# Antibody Fv designs against an SRPBCC family protein

The target is an SRPBCC family protein from Gammaproteobacteria.

Target sequence: MFAAKIERVIDKPIQDVFRLLSDHANYTDYPGVERAELLEEGTNERNGKGALRVIGAGPLEFVERITAFERPFRMDYHIESAKPFHIEHTKGEIKLIQQGSGTKVVWETAGYFTLPILGPLFDRLLQAKIGSAFGGILKGIANK

Starting heavy (HC) and light (LC) chains, each numbered sequentially: VH: EVKLQESGPSLVKPSQTLSLTCSVTGDSISRDIWSWIRQFPGNRLEYMGFVFSKDLLYYNPSLKSRISITRDTSKNQYYLDLNSVTTEDTAVYYCANGALEYWGQGTTVTVSS VL: DIELTQSPATLSVTPGNSVSISCRASQSVANENGINFLFWYQQKSHESPRLLIKYASTLLSGIPSRFSGSGSGTDFTLSINSVETEDLAVYFCQQGQHDPLTFGGGTKLEIK

The predicted pose of the binder on its target:
Amino acid sequence: MFAAKIERVIDKPIQDVFRLLSDHANYTDYPGVERAELLEEGTNERNGKGALRVIGAGPLEFVERITAFERPFRMDYHIESAKPFHIEHTKGEIKLIQQGSGTKVVWETAGYFTLPILGPLFDRLLQAKIGSAFGGILKGIANK
Amino acid sequence: EVKLQESGPSLVKPSQTLSLTCSVTGDSISRDIWSWIRQFPGNRLEYMGFVFSKDLLYYNPSLKSRISITRDTSKNQYYLDLNSVTTEDTAVYYCANGALEYWGQGTTVTVSS
Amino acid sequence: DIELTQSPATLSVTPGNSVSISCRASQSVANENGINFLFWYQQKSHESPRLLIKYASTLLSGIPSRFSGSGSGTDFTLSINSVETEDLAVYFCQQGQHDPLTFGGGTKLEIK
């Protein structure tokens, strides 16, 4: 199983950080993200709850539903499918906390790939990469 | 049906780099994880590592400083490079898919002066 | 590394009789959901290994039903009911739960 929790303080107002994190179709601005599309709009906001996005991260592609959207404090998501391998996604949470003039972001994910033999090894490899991938996205947001 | 075939030299001198190719037919290598396994004299098997992409790969810690596994999707091939070989690297080398369900026939590599 | 200890190292059997091969792991090979990442392979002379059983007990398609696997955690068994002459091979267990993946030392099945 993979599980990761990434924390970063970004020197930007919480509303600006949340807007950038919820800007699904522009995630290609960040390192390691090669595809980003909004497939379905959310119910009350285009990028809000019920939105469906595709995120391509190197050779992996994830179709993700926004399952909670509490501007500017929280966005939860669920990976509904991945390619080329099957995933069971058990946690996808992004929380924002105002910290002085800046924003603390807490990004959590957990799950596993249902690969027959290499699943546990692949999950542990992916866990090591998630910190770098999420950290890269948060760093990119900080520099905007 | 997926088929795998190892190719490369059968004799390598100590301190040189052992380089092997696995040619895959019947599926695109982009759709799976691809492994190298070796079998020493006396039947002992060792899982060497895998490649899925340049950023998603794994090496057995016992080989980490010496091993490289790469792929070329345009040729539908993936590769093993093992540096600084010794006679203890003499083995049959197998390529296999991620499920270890499809194996090549194996290629014998002898490390000798 | 997780050590997998197979016993016996060699079996000699008359066709039609049944055998069992033991594989013991130095640590549990079950994941958090109780799935045993333990696999069994057959290797005939001059051939590559052939996967027989996944997850301790799931027989692959095309493998004869006389093969079966059992056990959990650290203690596993491959059984061959009514051995046939074509079953002459070395049998390996392999664990996929812990880094690095490891194989047992093998059990040679000889046919009398």

All structures and outcomes here come from computation, not experiment.

## The heavy-chain loops and their light-chain neighbours

Binding by the HC Arg31→Trp/HC Ile33→Pro/LC Asp99→Pro candidate is predicted to trail far behind that of the working design, initially the starting Fv. In CDR-H1, Trp31 only grazes target Phe85, while Pro33 keeps isoleucine's hydrophobic partners. LC Pro99 adds target Arg124, but HC Phe52 loses target Leu60 and Phe122. Proline's rigidity may distort the neighbouring loops.

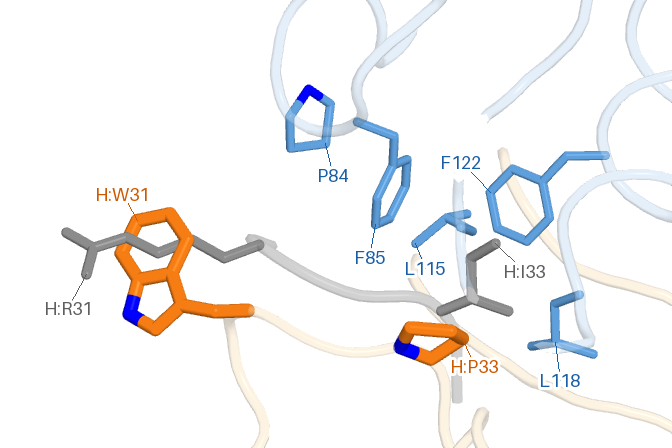
HC Ile33→Pro and HC Arg31→Trp near target Phe85, Leu118 and Phe122, with old side chains gray, new ones orange and target residues blue. These views use one predicted model apiece and draw its polar contacts as dashes; a bond that most other predictions lack is treated as absent in the text.

The HC Gly98→Pro/LC Phe37→Ile candidate's modelled grip on the target is much looser than before. In CDR-L1, Phe37 rests against target Pro120, whereas Ile37 finds no stable partner. Pro98 in CDR-H3 remains marginal, and HC Ile33 and Phe50 lose target Leu118. The lost aromatic face or a stiffer loop could be responsible.

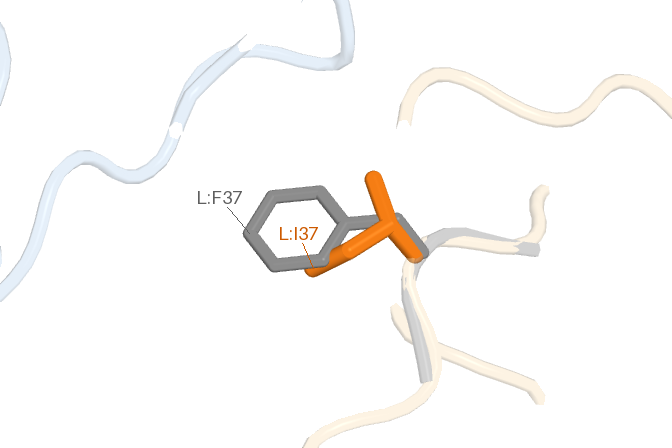
LC Phe37→Ile, with the old binder laid onto the new pose and no target residue close enough to draw.

HC Leu56→Gly/LC Gln94→Asn/LC Gly96→Phe: predicted binding deteriorates sharply, and no reliable pose emerges. Glycine removes the CDR-H2 side chain that covers target Pro59, Leu60 and Leu125. Both CDR-L3 positions originally skim target Ile117, where phenylalanine may not fit.

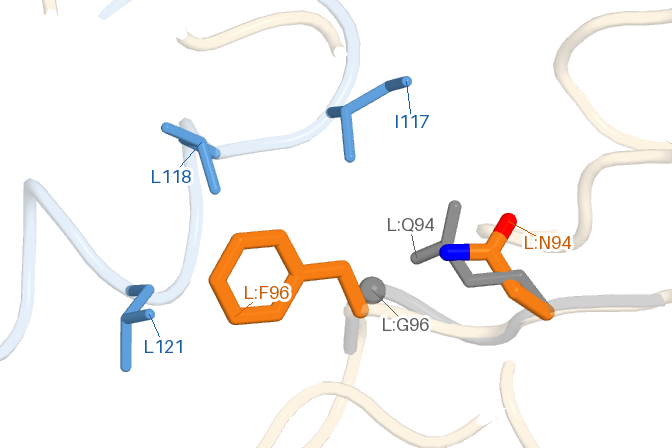
LC Gly96→Phe and LC Gln94→Asn laid onto the earlier pose, beside target Ile117, Leu118 and Leu121.

With HC Ser53→Arg/HC Asp55→Val/LC Phe39→Trp, predicted binding falls well short of the working design. Arg53 meets target Pro59 as serine does. Val55 joins it, but that position's backbone hydrogen bond to target Lys129 disappears, along with a potentially helpful negative charge. LC Trp39 trades target Ile117 for Leu115, and HC Phe52 and Leu56 both leave target Leu60.

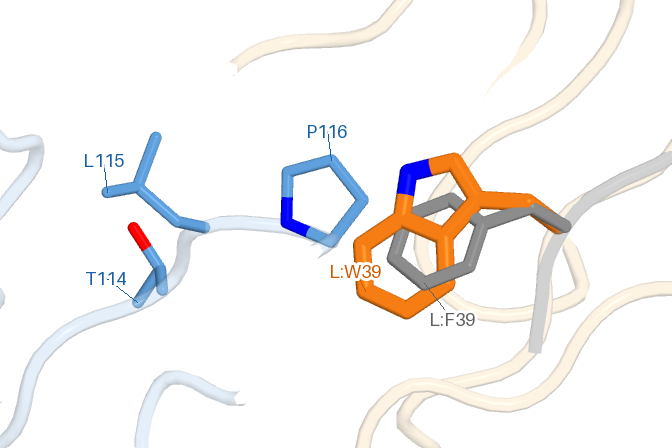
LC Phe39→Trp near target Thr114, Leu115 and Pro116, with the old binder laid onto the new pose.

The HC Asp32→Tyr/LC Leu101→Pro candidate's computed hold is far weaker, with no dependable pose. Asp32 only brushes target Phe85, but Leu101 lies against target Leu121. Proline may spoil that hydrophobic pairing or reshape CDR-L3, though the tyrosine could also be at fault.

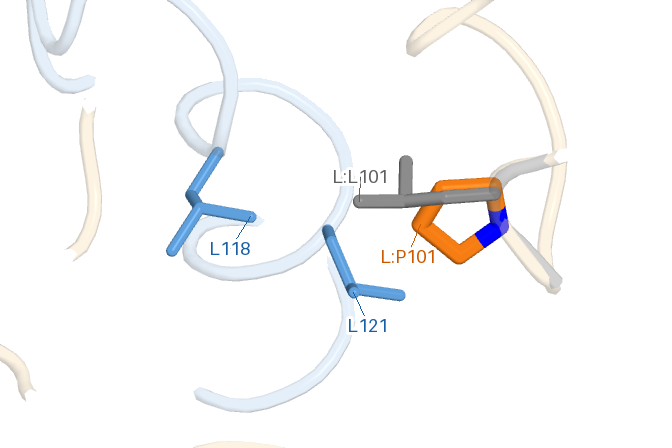
LC Leu101→Pro laid onto the earlier pose, near target Leu118 and Leu121.

## CDR-L1, CDR-H2 and the surrounding contacts

LC Phe37→Tyr/LC Asp99→Trp: predicted binding drops steeply. Tyr37 retains target Pro120 and Trp99 retains target Leu121, so the added bulk finds no new partners. Elsewhere, HC Leu56 exchanges target Pro59 for Phe122, and LC Glu32 loses target Met1. These modest changes do not explain so large a drop.

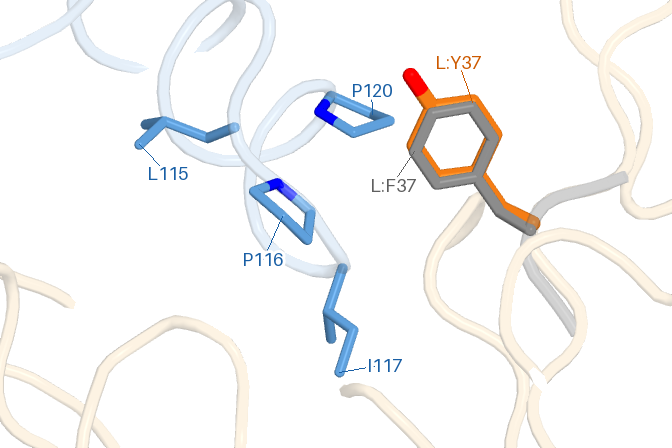
LC Phe37→Tyr beside target Leu115, Pro116, Ile117 and Pro120.

Binding by the HC Leu56→Ala/HC Gly98→Ser candidate is expected to trail that of the working design. Alanine loses leucine's hold on target Pro59, Leu60 and Leu125, while Ser98 meets target Phe85 in a shifted pose. Together with the earlier glycine, this suggests that HC position 56 needs hydrophobic reach, although neither replacement is tested alone.

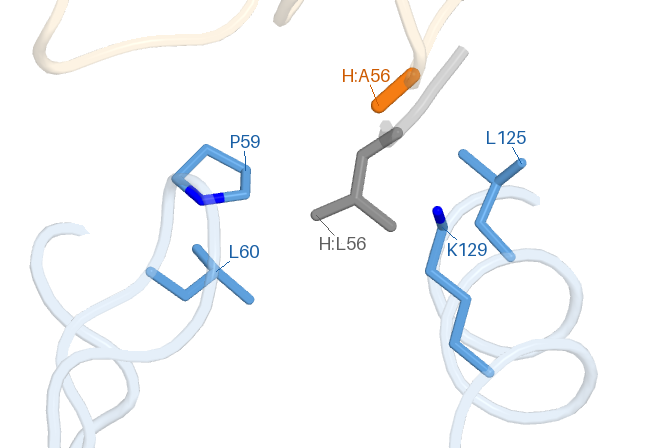
HC Leu56→Ala near target Pro59, Leu60, Leu125 and Lys129.

The HC Arg31→Ile/LC Phe37→Trp candidate's predicted grip is tighter than before. Like arginine, Ile31 only grazes target Pro84 and Phe85. Trp37 extends from target Pro120 to Ile117 and Gly119, although LC Phe39 and Tyr55 lose target Pro116. The broad indole plausibly covers the start of this target helix better than phenylalanine or tyrosine, but its effect is not isolated. Both replacements enter the working design.

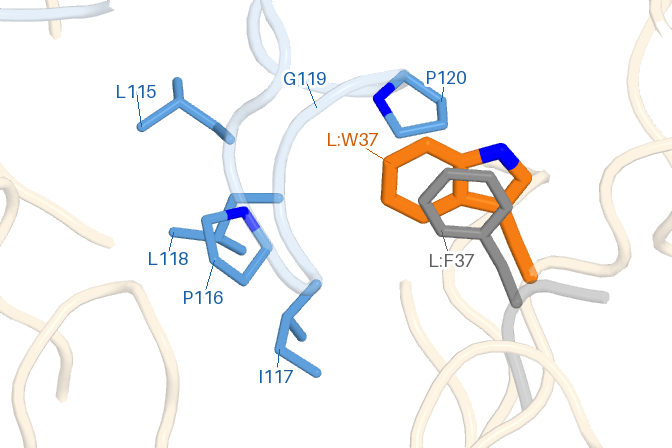
LC Phe37→Trp beside the target stretch from Leu115 to Pro120.

HC Ser53→Ile/HC Asp55→Trp/HC Gly98→Met: modelled binding deteriorates greatly. Ile53 stays on target Pro59, and Met98 settles against target Leu115 and Leu118, which glycine at most skims. Trp55 lies against target Leu60 and Lys129 but lacks the backbone hydrogen bond to that lysine. Extra hydrophobic contact apparently cannot offset the lost polar interaction or possible crowding.

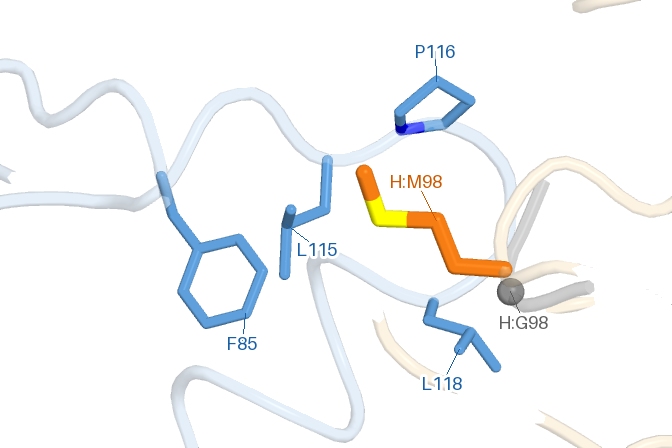
HC Gly98→Met among target Phe85, Leu115, Pro116 and Leu118.

Predicted binding by the HC Phe52→Ile/HC Leu57→Pro/LC Trp37→Phe candidate lags far behind the working design. Ile52 keeps target Pro59 and Phe122 but loses Leu60, Pro84 and Phe85, suggesting that this cluster suits an aromatic ring. Pro57 loses a faint touch on target Leu125, and LC Phe37 gives up target Ile117 and Gly119 while reaching Thr114. Hydrogen bonds to target Lys129 and Arg124 also vanish.

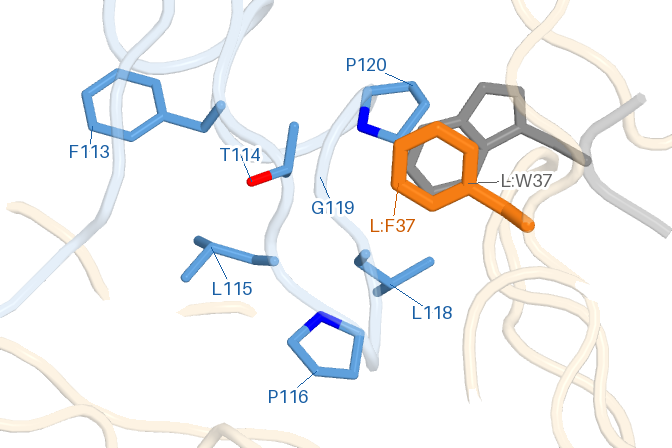
LC Trp37→Phe near target Thr114, Pro116, Gly119 and Pro120.

## The CDR3 loops and the target's loop and helix

The HC Tyr58→Gly/LC Gly96→Val candidate's expected grip is much looser, and its pose is unresolved. Glycine removes the ring resting on target Leu121, while valine adds bulk near target Ile117 and Pro120. Both candidates that enlarge LC Gly96 lack a credible pose, but both also strip a CDR-H2 side chain, so the cause is ambiguous.

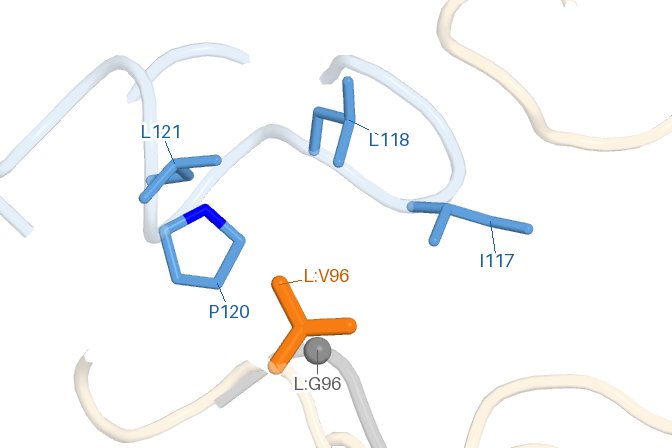
LC Gly96→Val near target Ile117, Leu118, Pro120 and Leu121.

HC Leu100→Gly/LC Asn33→Arg/LC Gln97→Leu: predicted binding improves over the working design. Where asparagine merely brushes target Tyr112, the longer Arg33 lies against it and forms a hydrogen bond. Leu97 trades a backbone hydrogen bond to target Arg124 for nonpolar contact with Pro120. Gly100 largely releases target Ile117, perhaps letting the target loop settle: LC Trp37 and Phe39 now engage target Pro116, and LC Tyr55 bonds to the target's Thr114 backbone. All three replacements carry forward, their individual contributions unknown.

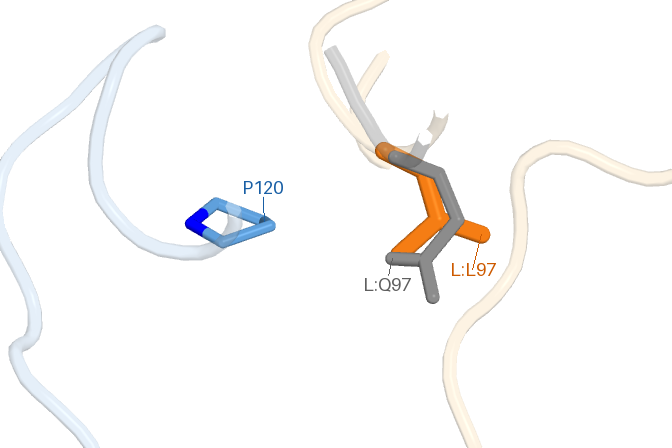
LC Gln97→Leu beside target Pro120.

Binding by the HC Tyr58→Thr/LC Tyr55→Phe candidate is computed to be weaker than that of the working design. The shorter Thr58 scarcely reaches target Leu121. In CDR-L2, Phe55 lacks the hydroxyl needed for the bond to target Thr114 and only skims Pro116. Either loss could account for the decline.

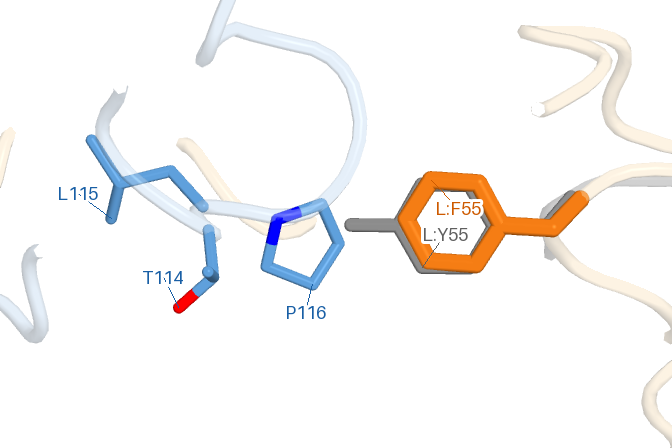
LC Tyr55→Phe near target Thr114, Leu115 and Pro116.

The HC Ile31→Tyr/HC Ala99→Val/LC Leu101→Thr candidate's modelled hold is looser than before. Tyr31 stays peripheral, and Val99 meets target Pro116 just as alanine does. The smaller, polar Thr101 leaves target Leu121 and only grazes Ile117 and Leu118, while HC Ile33 loses target Leu118. Thinner hydrophobic coverage of the helix may contribute.

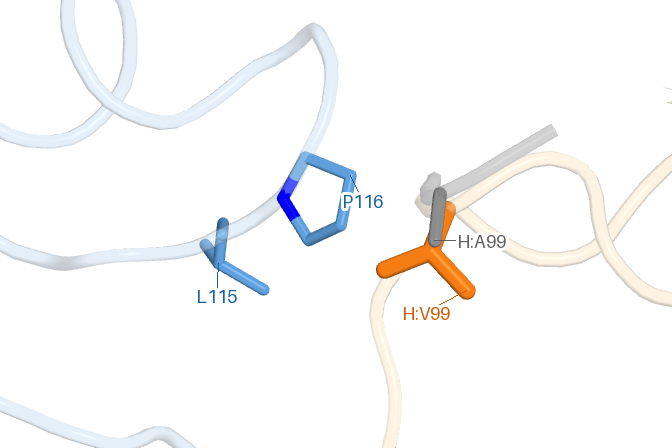
HC Ala99→Val beside target Leu115 and Pro116.

HC Ala99→Val/LC Leu101→Ile: predicted binding declines versus the working design. Val99 still meets target Pro116 and Ile101 still meets target Leu121, so the contacts offer no explanation. Valine is shared with the previous candidate and may fit poorly, but the leucine is replaced in both too.

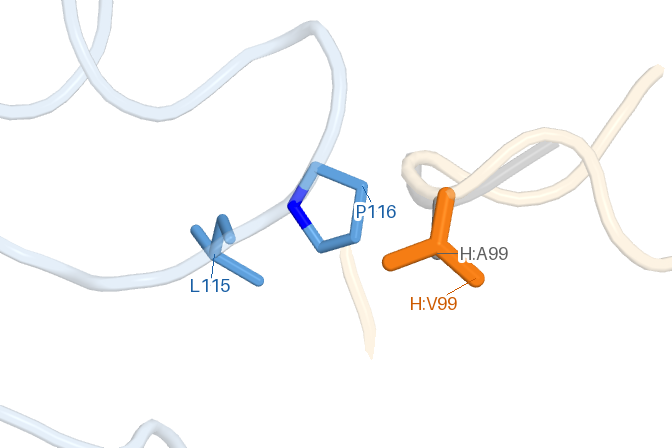
HC Ala99→Val next to target Leu115 and Pro116.

## The whole interface

The best design carries HC Arg31→Ile/HC Leu100→Gly/LC Asn33→Arg/LC Phe37→Trp/LC Gln97→Leu. It is predicted to bind far better than the starting Fv, with a confidently modelled interface.

Final sequences: VH: EVKLQESGPSLVKPSQTLSLTCSVTGDSISIDIWSWIRQFPGNRLEYMGFVFSKDLLYYNPSLKSRISITRDTSKNQYYLDLNSVTTEDTAVYYCANGAGEYWGQGTTVTVSS VL: DIELTQSPATLSVTPGNSVSISCRASQSVANERGINWLFWYQQKSHESPRLLIKYASTLLSGIPSRFSGSGSGTDFTLSINSVETEDLAVYFCQQGLHDPLTFGGGTKLEIK

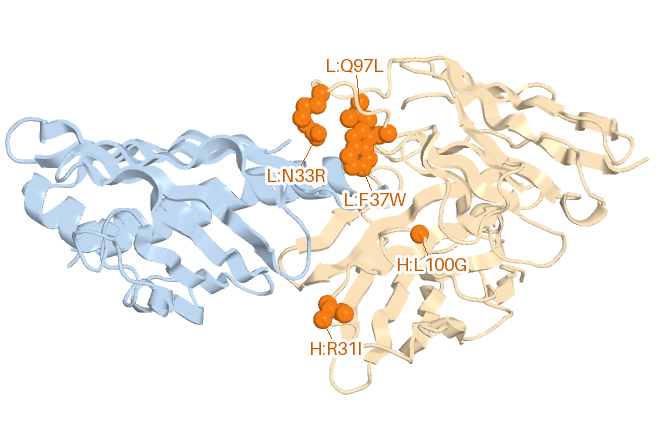
The final complex, with the target pale blue, the binder pale orange and side chains that differ from the start as orange spheres.

The predictions favor broad hydrophobic coverage of the target loop and helix from Leu115 to Leu125. LC Trp37 supplies a wide aromatic face, supported by LC Phe39 and Leu97. HC Ile33, Tyr47, Phe50 and Tyr58, with LC Leu101, cover the helix's leucines. Around target Pro59, Leu60 and Phe85, the preferred arrangement is an aromatic at HC 52 with leucine at HC 56.

Polar contacts frame this surface: LC Arg33 to target Tyr112, LC Tyr55 to the target Thr114 backbone, and the HC Asp55 backbone to target Lys129. Small residues at HC 98 to 100 and LC 96 appear to suit the close approach of the target loop.

Since replacements are always tested in groups, the cautions are tentative. The predictions argue against new prolines in the binding loops, trimming the hydrophobic side chains of CDR-H2, replacing HC Asp55 or LC Leu101, and adding bulk merely to gain contact.